# Fitting a minibinder to a GntR-family regulator

How does a small protein grip a surface that is charged in one place, greasy in another and lined with exposed backbone in a third? Arginines need water or polar partners, hydrophobic side chains favor burial, and backbone groups form good hydrogen bonds only at particular distances and angles. All of these occur at the site considered here, on a GntR-family DNA-binding transcriptional regulator from Actinomycetes.

The target sequence: MEALRRLDADGLVVIVPQVGCRVATYDACDISNFFAVFAAFEGGIAGVPAARRTEQDLQRLQEVHERIGSICVEPDEVRRGHGYRLLNREFHGVIHGMARSIIEEISLRMWDLSDFLISTAGPSRPLGSALERRHADHQSIYEALVSGDGAAARARMEEHVLDNVSLIRGDLSA

The starting minibinder, 65 residues long: SSHRRRRTLRIYFPEELADDYLGLIVHAHDVAKERLGIPYIHESFIRMKRDDRGEPYLEVTVEYD

This is the structural model for those sequences.
Amino acid sequence: MEALRRLDADGLVVIVPQVGCRVATYDACDISNFFAVFAAFEGGIAGVPAARRTEQDLQRLQEVHERIGSICVEPDEVRRGHGYRLLNREFHGVIHGMARSIIEEISLRMWDLSDFLISTAGPSRPLGSALERRHADHQSIYEALVSGDGAAARARMEEHVLDNVSLIRGDLSA
Amino acid sequence: SSHRRRRTLRIYFPEELADDYLGLIVHAHDVAKERLGIPYIHESFIRMKRDDRGEPYLEVTVEYD
Repeated sequence: MEALRRLDADGLVVIVPQVGCRVATYDACDISNFFAVFAAFEGGIAGVPAARRTEQDLQRLQEVHERIGSICVEPDEVRRGHGYRLLNREFHGVIHGMARSIIEEISLRMWDLSDFLISTAGPSRPLGSALERRHADHQSIYEALVSGDGAAARARMEEHVLDNVSLIRGDLSA
Repeated sequence: SSHRRRRTLRIYFPEELADDYLGLIVHAHDVAKERLGIPYIHESFIRMKRDDRGEPYLEVTVEYD
């Protein structure tokens, strides 16, 4: 019940008392606007760590990235999707820690909405077909952070988030 | 569109999703799209229920073109 109330508060479902829940829907304009803002938000965060990153931070990020690589080849689609969502949150959480972000909780909720939109407004199992590309994006972001290139980290994260729009059908109502 | 179809499906899920509520929504939509042979769902409604043996399942009602 608490998890369902969180989904309701985040705008993913509408609880219908004693009946169940209705899965929220959003039009193409709402979705496009969300990803434009989300990309700028996560890009800004990714750009911050260049001066503050430590070897311990980068090692932790690499470890999570490697675990994501392992889950990407998991043959069970349900286990793969479940594991990927958790590890993706962890990957971006490490970046927020490197940035000393006080808004990590807000970011995690935006990642929930992103995954929700990709899955509910996109074709069947869209994340599964995109996992190799998303893992390459994570590698590219990691490399920018290793080199201390904040502008590259920002740009690569922005592109990574915006590419998720390609997983959602283009005929959503405006 | 004025021609929407509506179907109600019973969708079982593995135990590891029981506490992953976002994962349950994702699973419900993925399975529904596969079973109905449709690319997109316009609207959906999800209810957790138990079958005659006490096994939990998702009762998923979808509207689609």

All structures and binding effects here are model predictions, and experiments might show something different. Each variant carries mutations in the binder and is compared with the baseline, the best design so far.

## The loops and the helix

Does binding survive E16N intact?

Result: No, it is predicted to weaken. Binder E16 sits in a loop and forms a salt bridge with target R79. The shorter, neutral asparagine loses that pairing and only grazes target H82. Either charge or reach could be responsible, and the baseline keeps its glutamate.

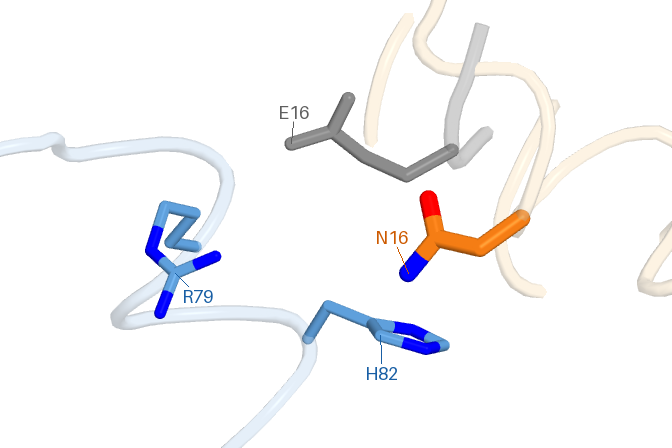
E16N beside target R79 and H82, with the old side chain in gray, the new one in orange and target residues in blue. Each close-up shows one of several predicted models, with close polar atoms joined by dashes; the text counts only contacts that most of the models share.

What is the call on K33A: keep, cut or indifferent?

Result: Cut; predicted binding worsens. From the binder's helix, K33 hydrogen-bonds to the backbone of target S119 and G122 and lies against P123 and S124. Alanine retains only a faint touch on target S124, probably because it has neither the length nor the polar tip to engage this backbone.

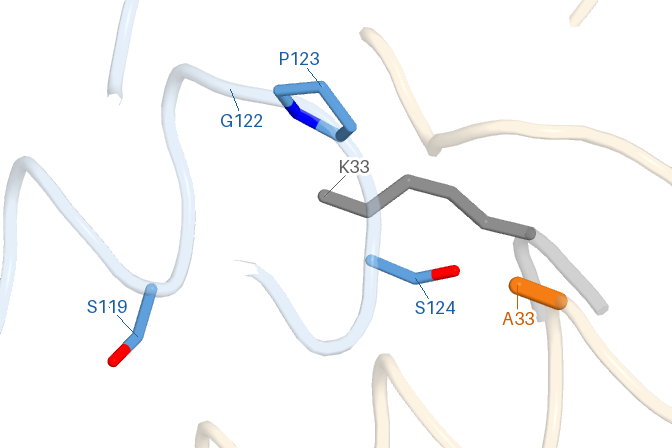
K33A with target S119, G122, P123 and S124.

## The pairing strand and the start of the helix

Which binds more strongly, E43I or the baseline?

Result: Neither; they look equivalent in the model. Binder E43 is on the strand that pairs with the target, yet it only skims target R22. Isoleucine is similarly marginal beside target V23, which loses its contact with binder I25. The baseline stands.

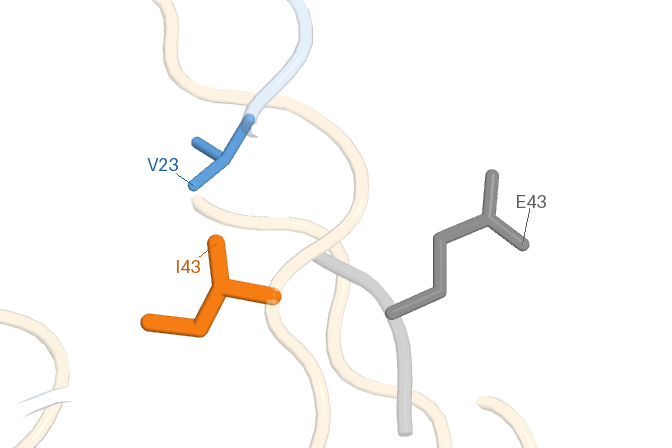
E43I near target V23, with the old binder laid onto the new pose.

Does binding drop when Y21L and P39A are made together?

Result: No, it is predicted to hold steady. At the start of the binder's helix, Y21 rests against target A3, and leucine extends that contact to L4 and L7. Binder loop position 39 only brushes target G122, P123 and S124 with either residue. The extra hydrophobic contact brings the pair no net gain, and neither mutation is kept.

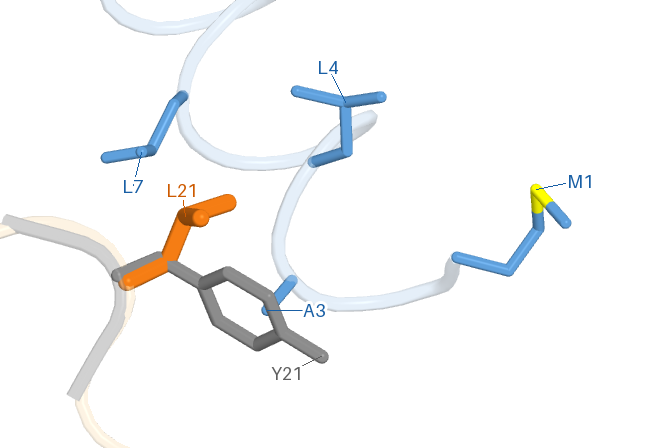
Y21L with target M1, A3, L4 and L7.

Does binding come through S44V intact?

Result: Yes, and the prediction improves. Binder S44 makes a backbone-to-backbone hydrogen bond with target V23. Valine preserves it and adds side-chain contact with that same residue, which binder H29 now meets too. Valine's liking for strands and its hydrophobic surface plausibly both help. S44V joins the baseline.

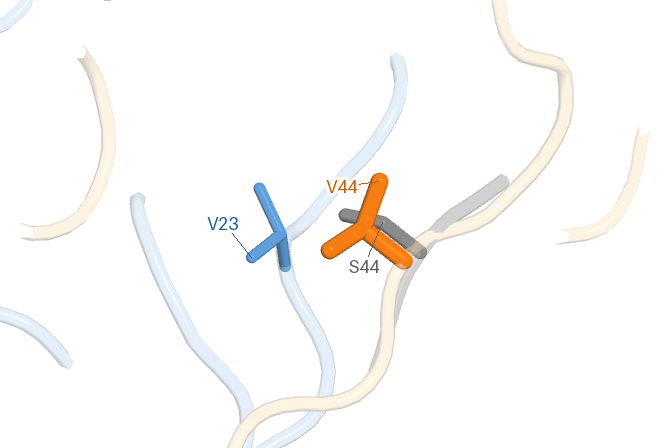
S44V beside target V23.

## Around the target's arginines and along its strand

Is E16Q one to keep, cut or shrug at?

Result: A shrug; computed binding is flat, so E16 stays. Glutamine gives up the salt bridge to target R79, leaving only light contact with R79 and H82. The charge therefore seems dispensable. Since glutamine matches glutamate in length, asparagine's shorter reach may explain its earlier loss.

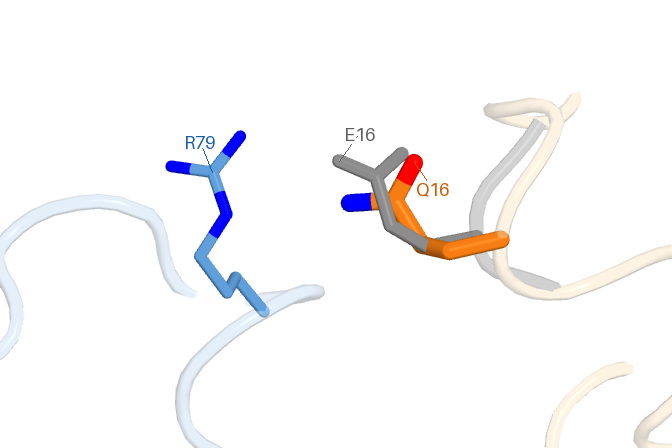
E16Q beside target R79.

Between G23A and the baseline, which holds the target more tightly?

Result: Neither, by prediction. On the binder's helix, G23 scarcely reaches target R85, and alanine only grazes R85 and H82. Elsewhere, binder E34 gains a hydrogen bond to target S124 while binder D20 loses its bond to target H82, among other small losses. Alanine is not adopted.

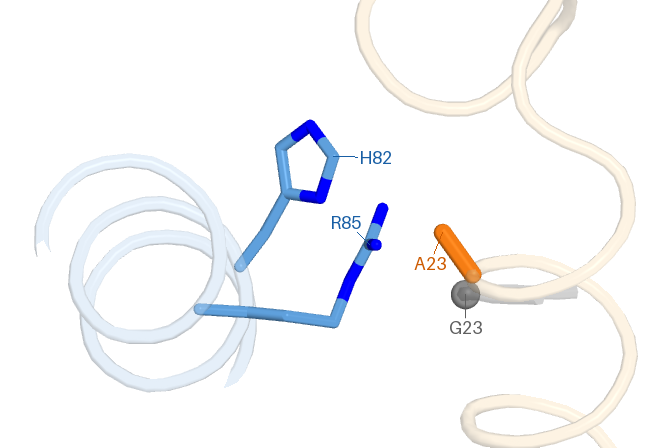
G23A with target H82 and R85.

Does binding fall with E16K and F45V combined?

Result: Yes, modelled binding drops. Lysine meets target H82 but replaces the salt bridge to target R79 with a like charge. On the binder's strand, F45 spans target V16, V19, G20, C21 and R22, whereas valine reaches only R22. Repulsion, lost surface or both could be the cause. Neither mutation goes forward.

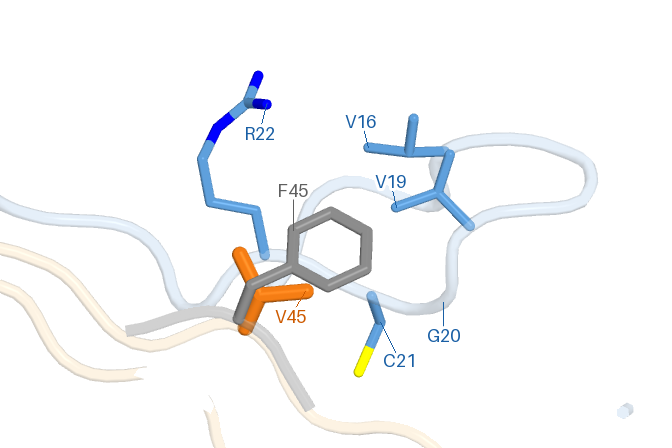
F45V with target V16, V19, G20, C21 and R22.

Does binding withstand L17F?

Result: Yes, it is predicted to stay intact. Binder loop residue L17 leans on target V78, and phenylalanine also reaches R79 and H82. There is evidently room for a ring, but the added contact earns nothing and leucine remains.

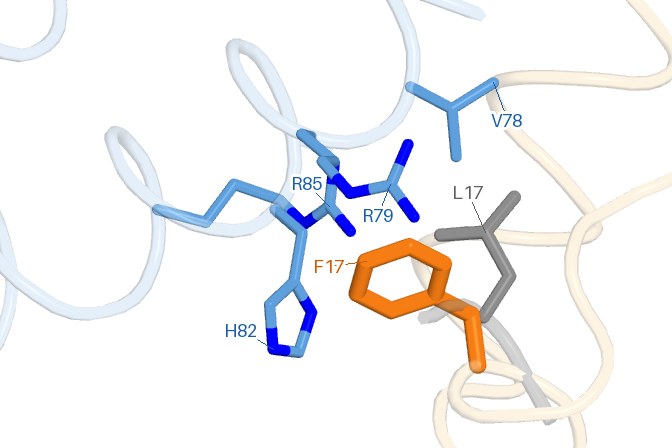
L17F with target V78, R79, H82 and R85.

Keep, cut or indifferent on V44I?

Result: Cut; binding is expected to worsen. Isoleucine retains the backbone hydrogen bond and side-chain contact with target V23. However, binder R47 lets go of target V19, and binder Y40 leaves target P123. The extra carbon may nudge the strand out of place, though the contacts at position 44 do not themselves explain the loss.

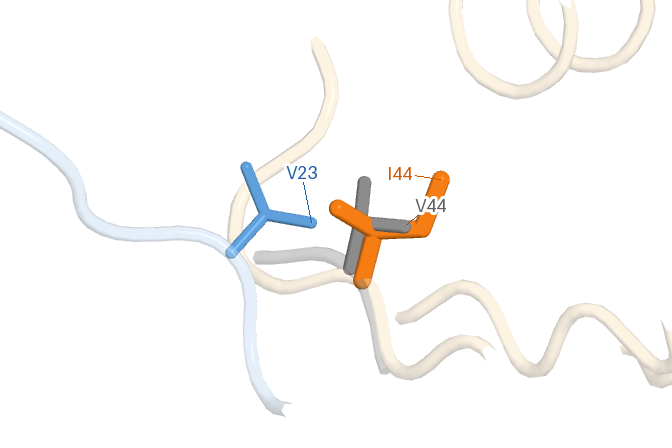
V44I beside target V23.

## The helix face and its neighbors

How does D20G rank against the baseline?

Result: They look equivalent in predicted binding. Binder D20, just before the helix, hydrogen-bonds to target H82 and forms a salt bridge with R85. Glycine makes no lasting contact, but neighbors may compensate: binder E16 gains a backbone hydrogen bond to target H82, and binder V26 meets target R85. The aspartate stays.

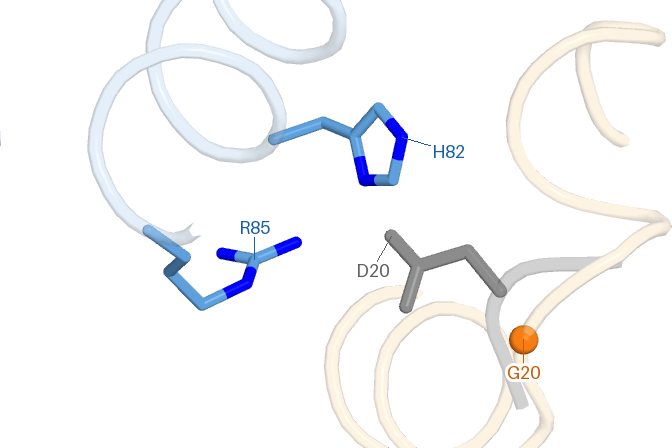
D20G with target H82 and R85.

Does binding drop with Y21A?

Result: No, it holds steady in the model. In this baseline, binder Y21 touches target A3, L4 and L7, and alanine still reaches A3 and L7. The aromatic ring appears unnecessary, but removing it brings no gain, so the baseline is unchanged.

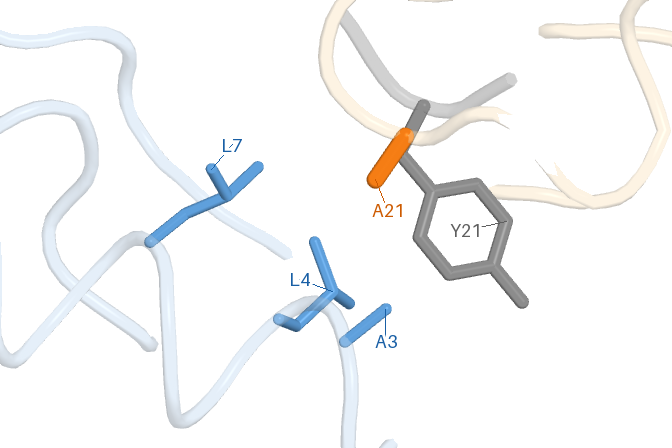
Y21A with target A3, L4 and L7.

Does binding survive G23E together with I38V?

Result: Yes, and it is predicted to improve. Where glycine hardly met the target, binder E23 forms a salt bridge with target R85 and a hydrogen bond with H82, lying against both. Binder D20 gives up those same partners. Binder loop position 38 has no consistent target contact before or after. The glutamate is the tempting explanation, but no variant separates the mutations, and both enter the baseline.

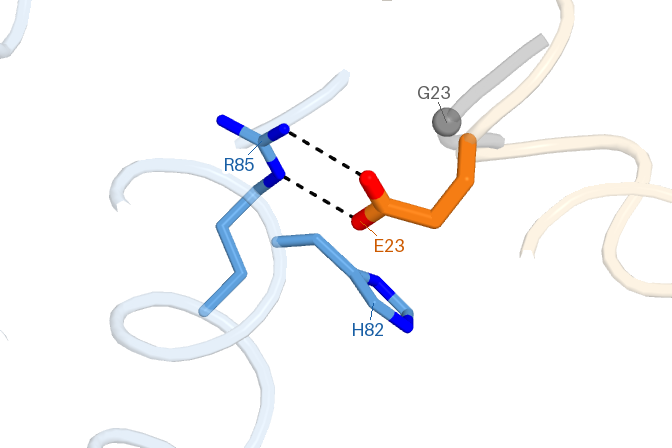
G23E with target H82 and R85.

What is the verdict on V26I: keep, cut or indifferent?

Result: Keep; predicted binding improves. In the middle of the binder's helix, V26 touches target S119. Isoleucine holds that contact and extends to target R85 and D115. Even charged residues have carbon stems to nestle against, and the larger side chain probably fills a gap among them. V26I is carried forward.

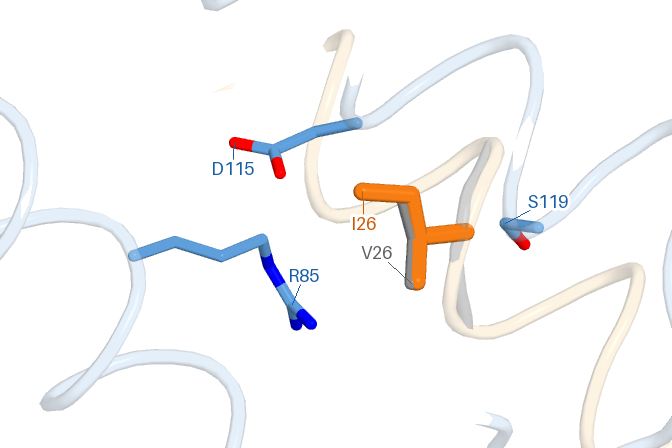
V26I with target R85, D115 and S119.

Which is the stronger binder, K33I or the baseline?

Result: The baseline, by a wide predicted margin. Binder K33 now hydrogen-bonds to the backbone of target S119, G122 and P123. Isoleucine cannot do this and merely skims target S124, while binder D30 loses hydrogen bonds to target S124 and R125. Together with K33A, this suggests that the site needs a long hydrogen-bond donor and that hydrophobic bulk is no substitute.

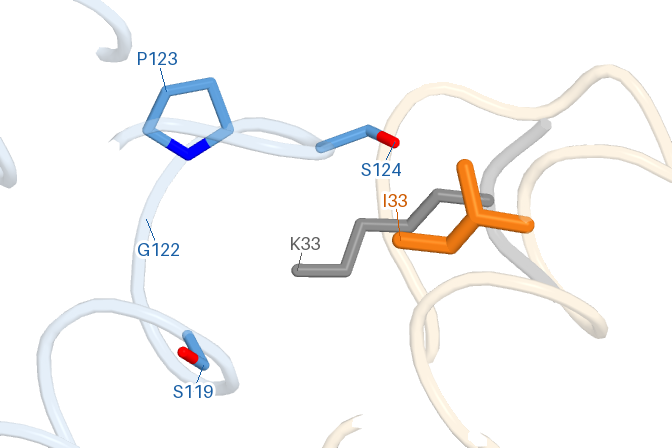
K33I with target S119, G122, P123 and S124.

## Across the strand and helix

Does R47Q make binding drop?

Result: No, computed binding stays level. On the binder's strand, R47 rests against target V19. Glutamine does likewise and adds a hydrogen bond to that residue's backbone. The positive charge seems optional, though the baseline keeps arginine.

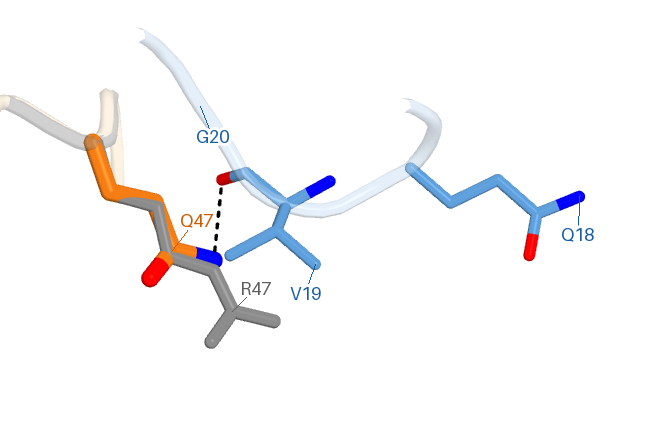
R47Q with target Q18, V19 and G20.

Is binding still intact after H29Y?

Result: Yes, it is predicted to be about the same. Either ring on the binder's helix lies against target V23 and T120. Binder E34 loses a hydrogen bond to target S124 but also escapes the like charge of target E77, changes that may offset each other. Histidine stays.

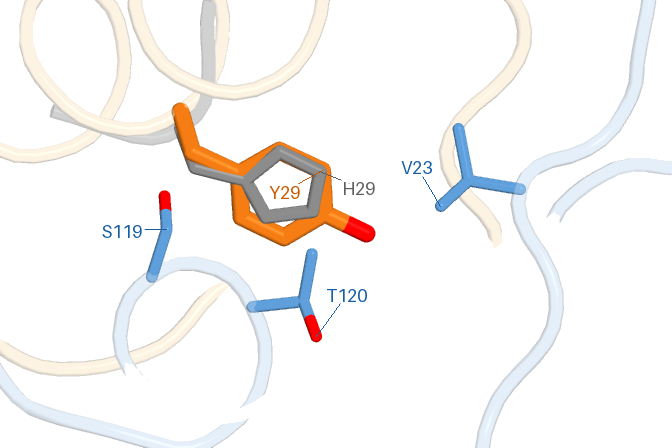
H29Y with target V23, S119 and T120.

Should L22V be kept, cut or treated as neutral?

Result: Cut; predicted binding is far worse. Binder L22 projects from the helix onto target D112 and F116. Valine touches target D112 and R85 but no longer reaches F116. Losing that hydrophobic partner is a likely cause, and valine's poorer fit to helices may add to it.

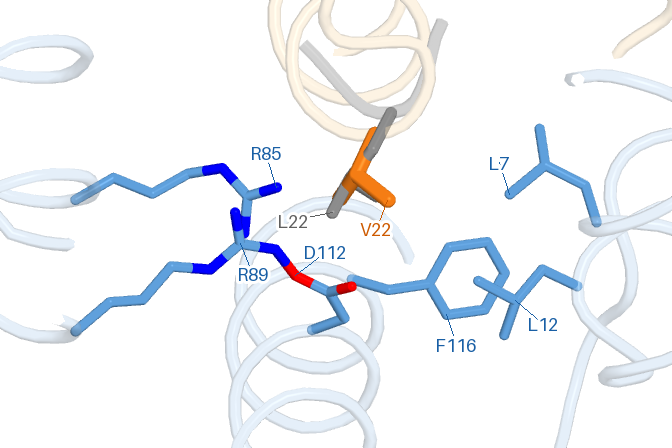
L22V with target L7, L12, R85, R89, D112 and F116.

How does L22M with R47P rank against the baseline?

Result: The baseline is predicted to bind far more strongly. Methionine keeps target D112 but trades F116 for L12. Proline loses the contact with target V19 and, lacking a backbone NH, generally suits strands poorly. The loss of target F116 echoes L22V, but either mutation could be responsible, and neither is kept.

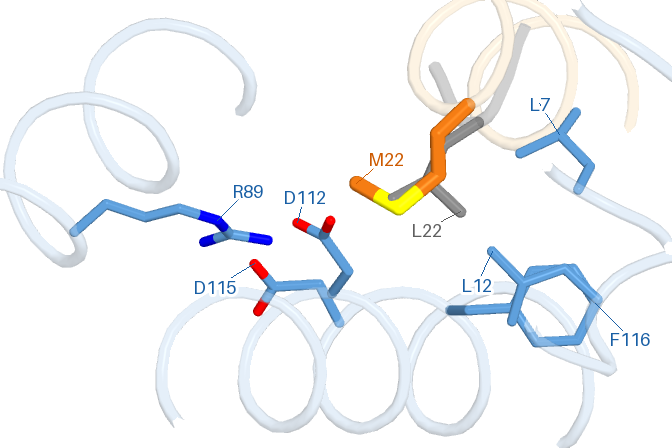
L22M with target L7, L12, R89, D112, D115 and F116.

## The whole interface

The best design carries G23E, V26I, I38V and S44V. It is predicted to bind far better than the starting design, and its interface is modelled with confidence.

Its sequence: SSHRRRRTLRIYFPEELADDYLELIIHAHDVAKERLGVPYIHEVFIRMKRDDRGEPYLEVTVEYD

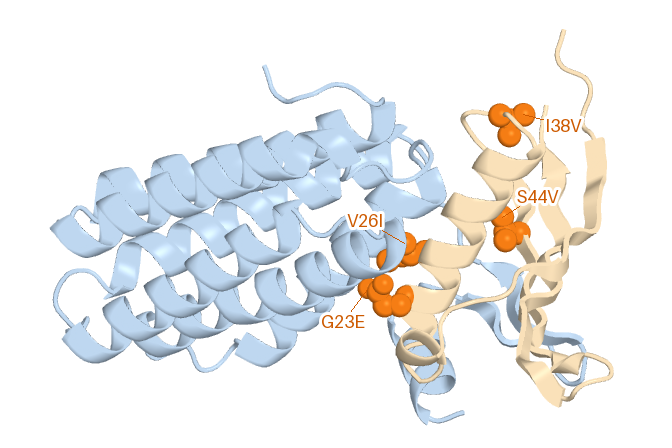
The final complex, with the target in pale blue, the binder in pale orange and side chains that differ from the start as orange spheres.

The predictions favor a binder helix whose side chains have the reach to meet specific partners. That means leucine at position 22 against target F116, isoleucine at 26 among target R85, D115 and S119, and lysine at 33 donating hydrogen bonds to the target backbone around G122. Glutamate at 23 complements target H82 and R85, though its predicted gain comes only in a variant that also has I38V.

Beside the helix, the predictions favor a binder strand paired with the backbone of target C21 and V23, with valine at position 44 preferred to serine or isoleucine. Binder positions 17, 20, 21, 29 and 43 tolerate the substitutions tried, and 16 and 47 accept glutamine, so a visible contact is not always a valuable one.

The changes to avoid in the binder, by these predictions, are replacing K33 with a nonpolar residue, shortening L22 or E16, and enlarging V44. Lysine at 16, valine at 45, methionine at 22 and proline at 47 also deserve caution, although each appears only in a double mutant.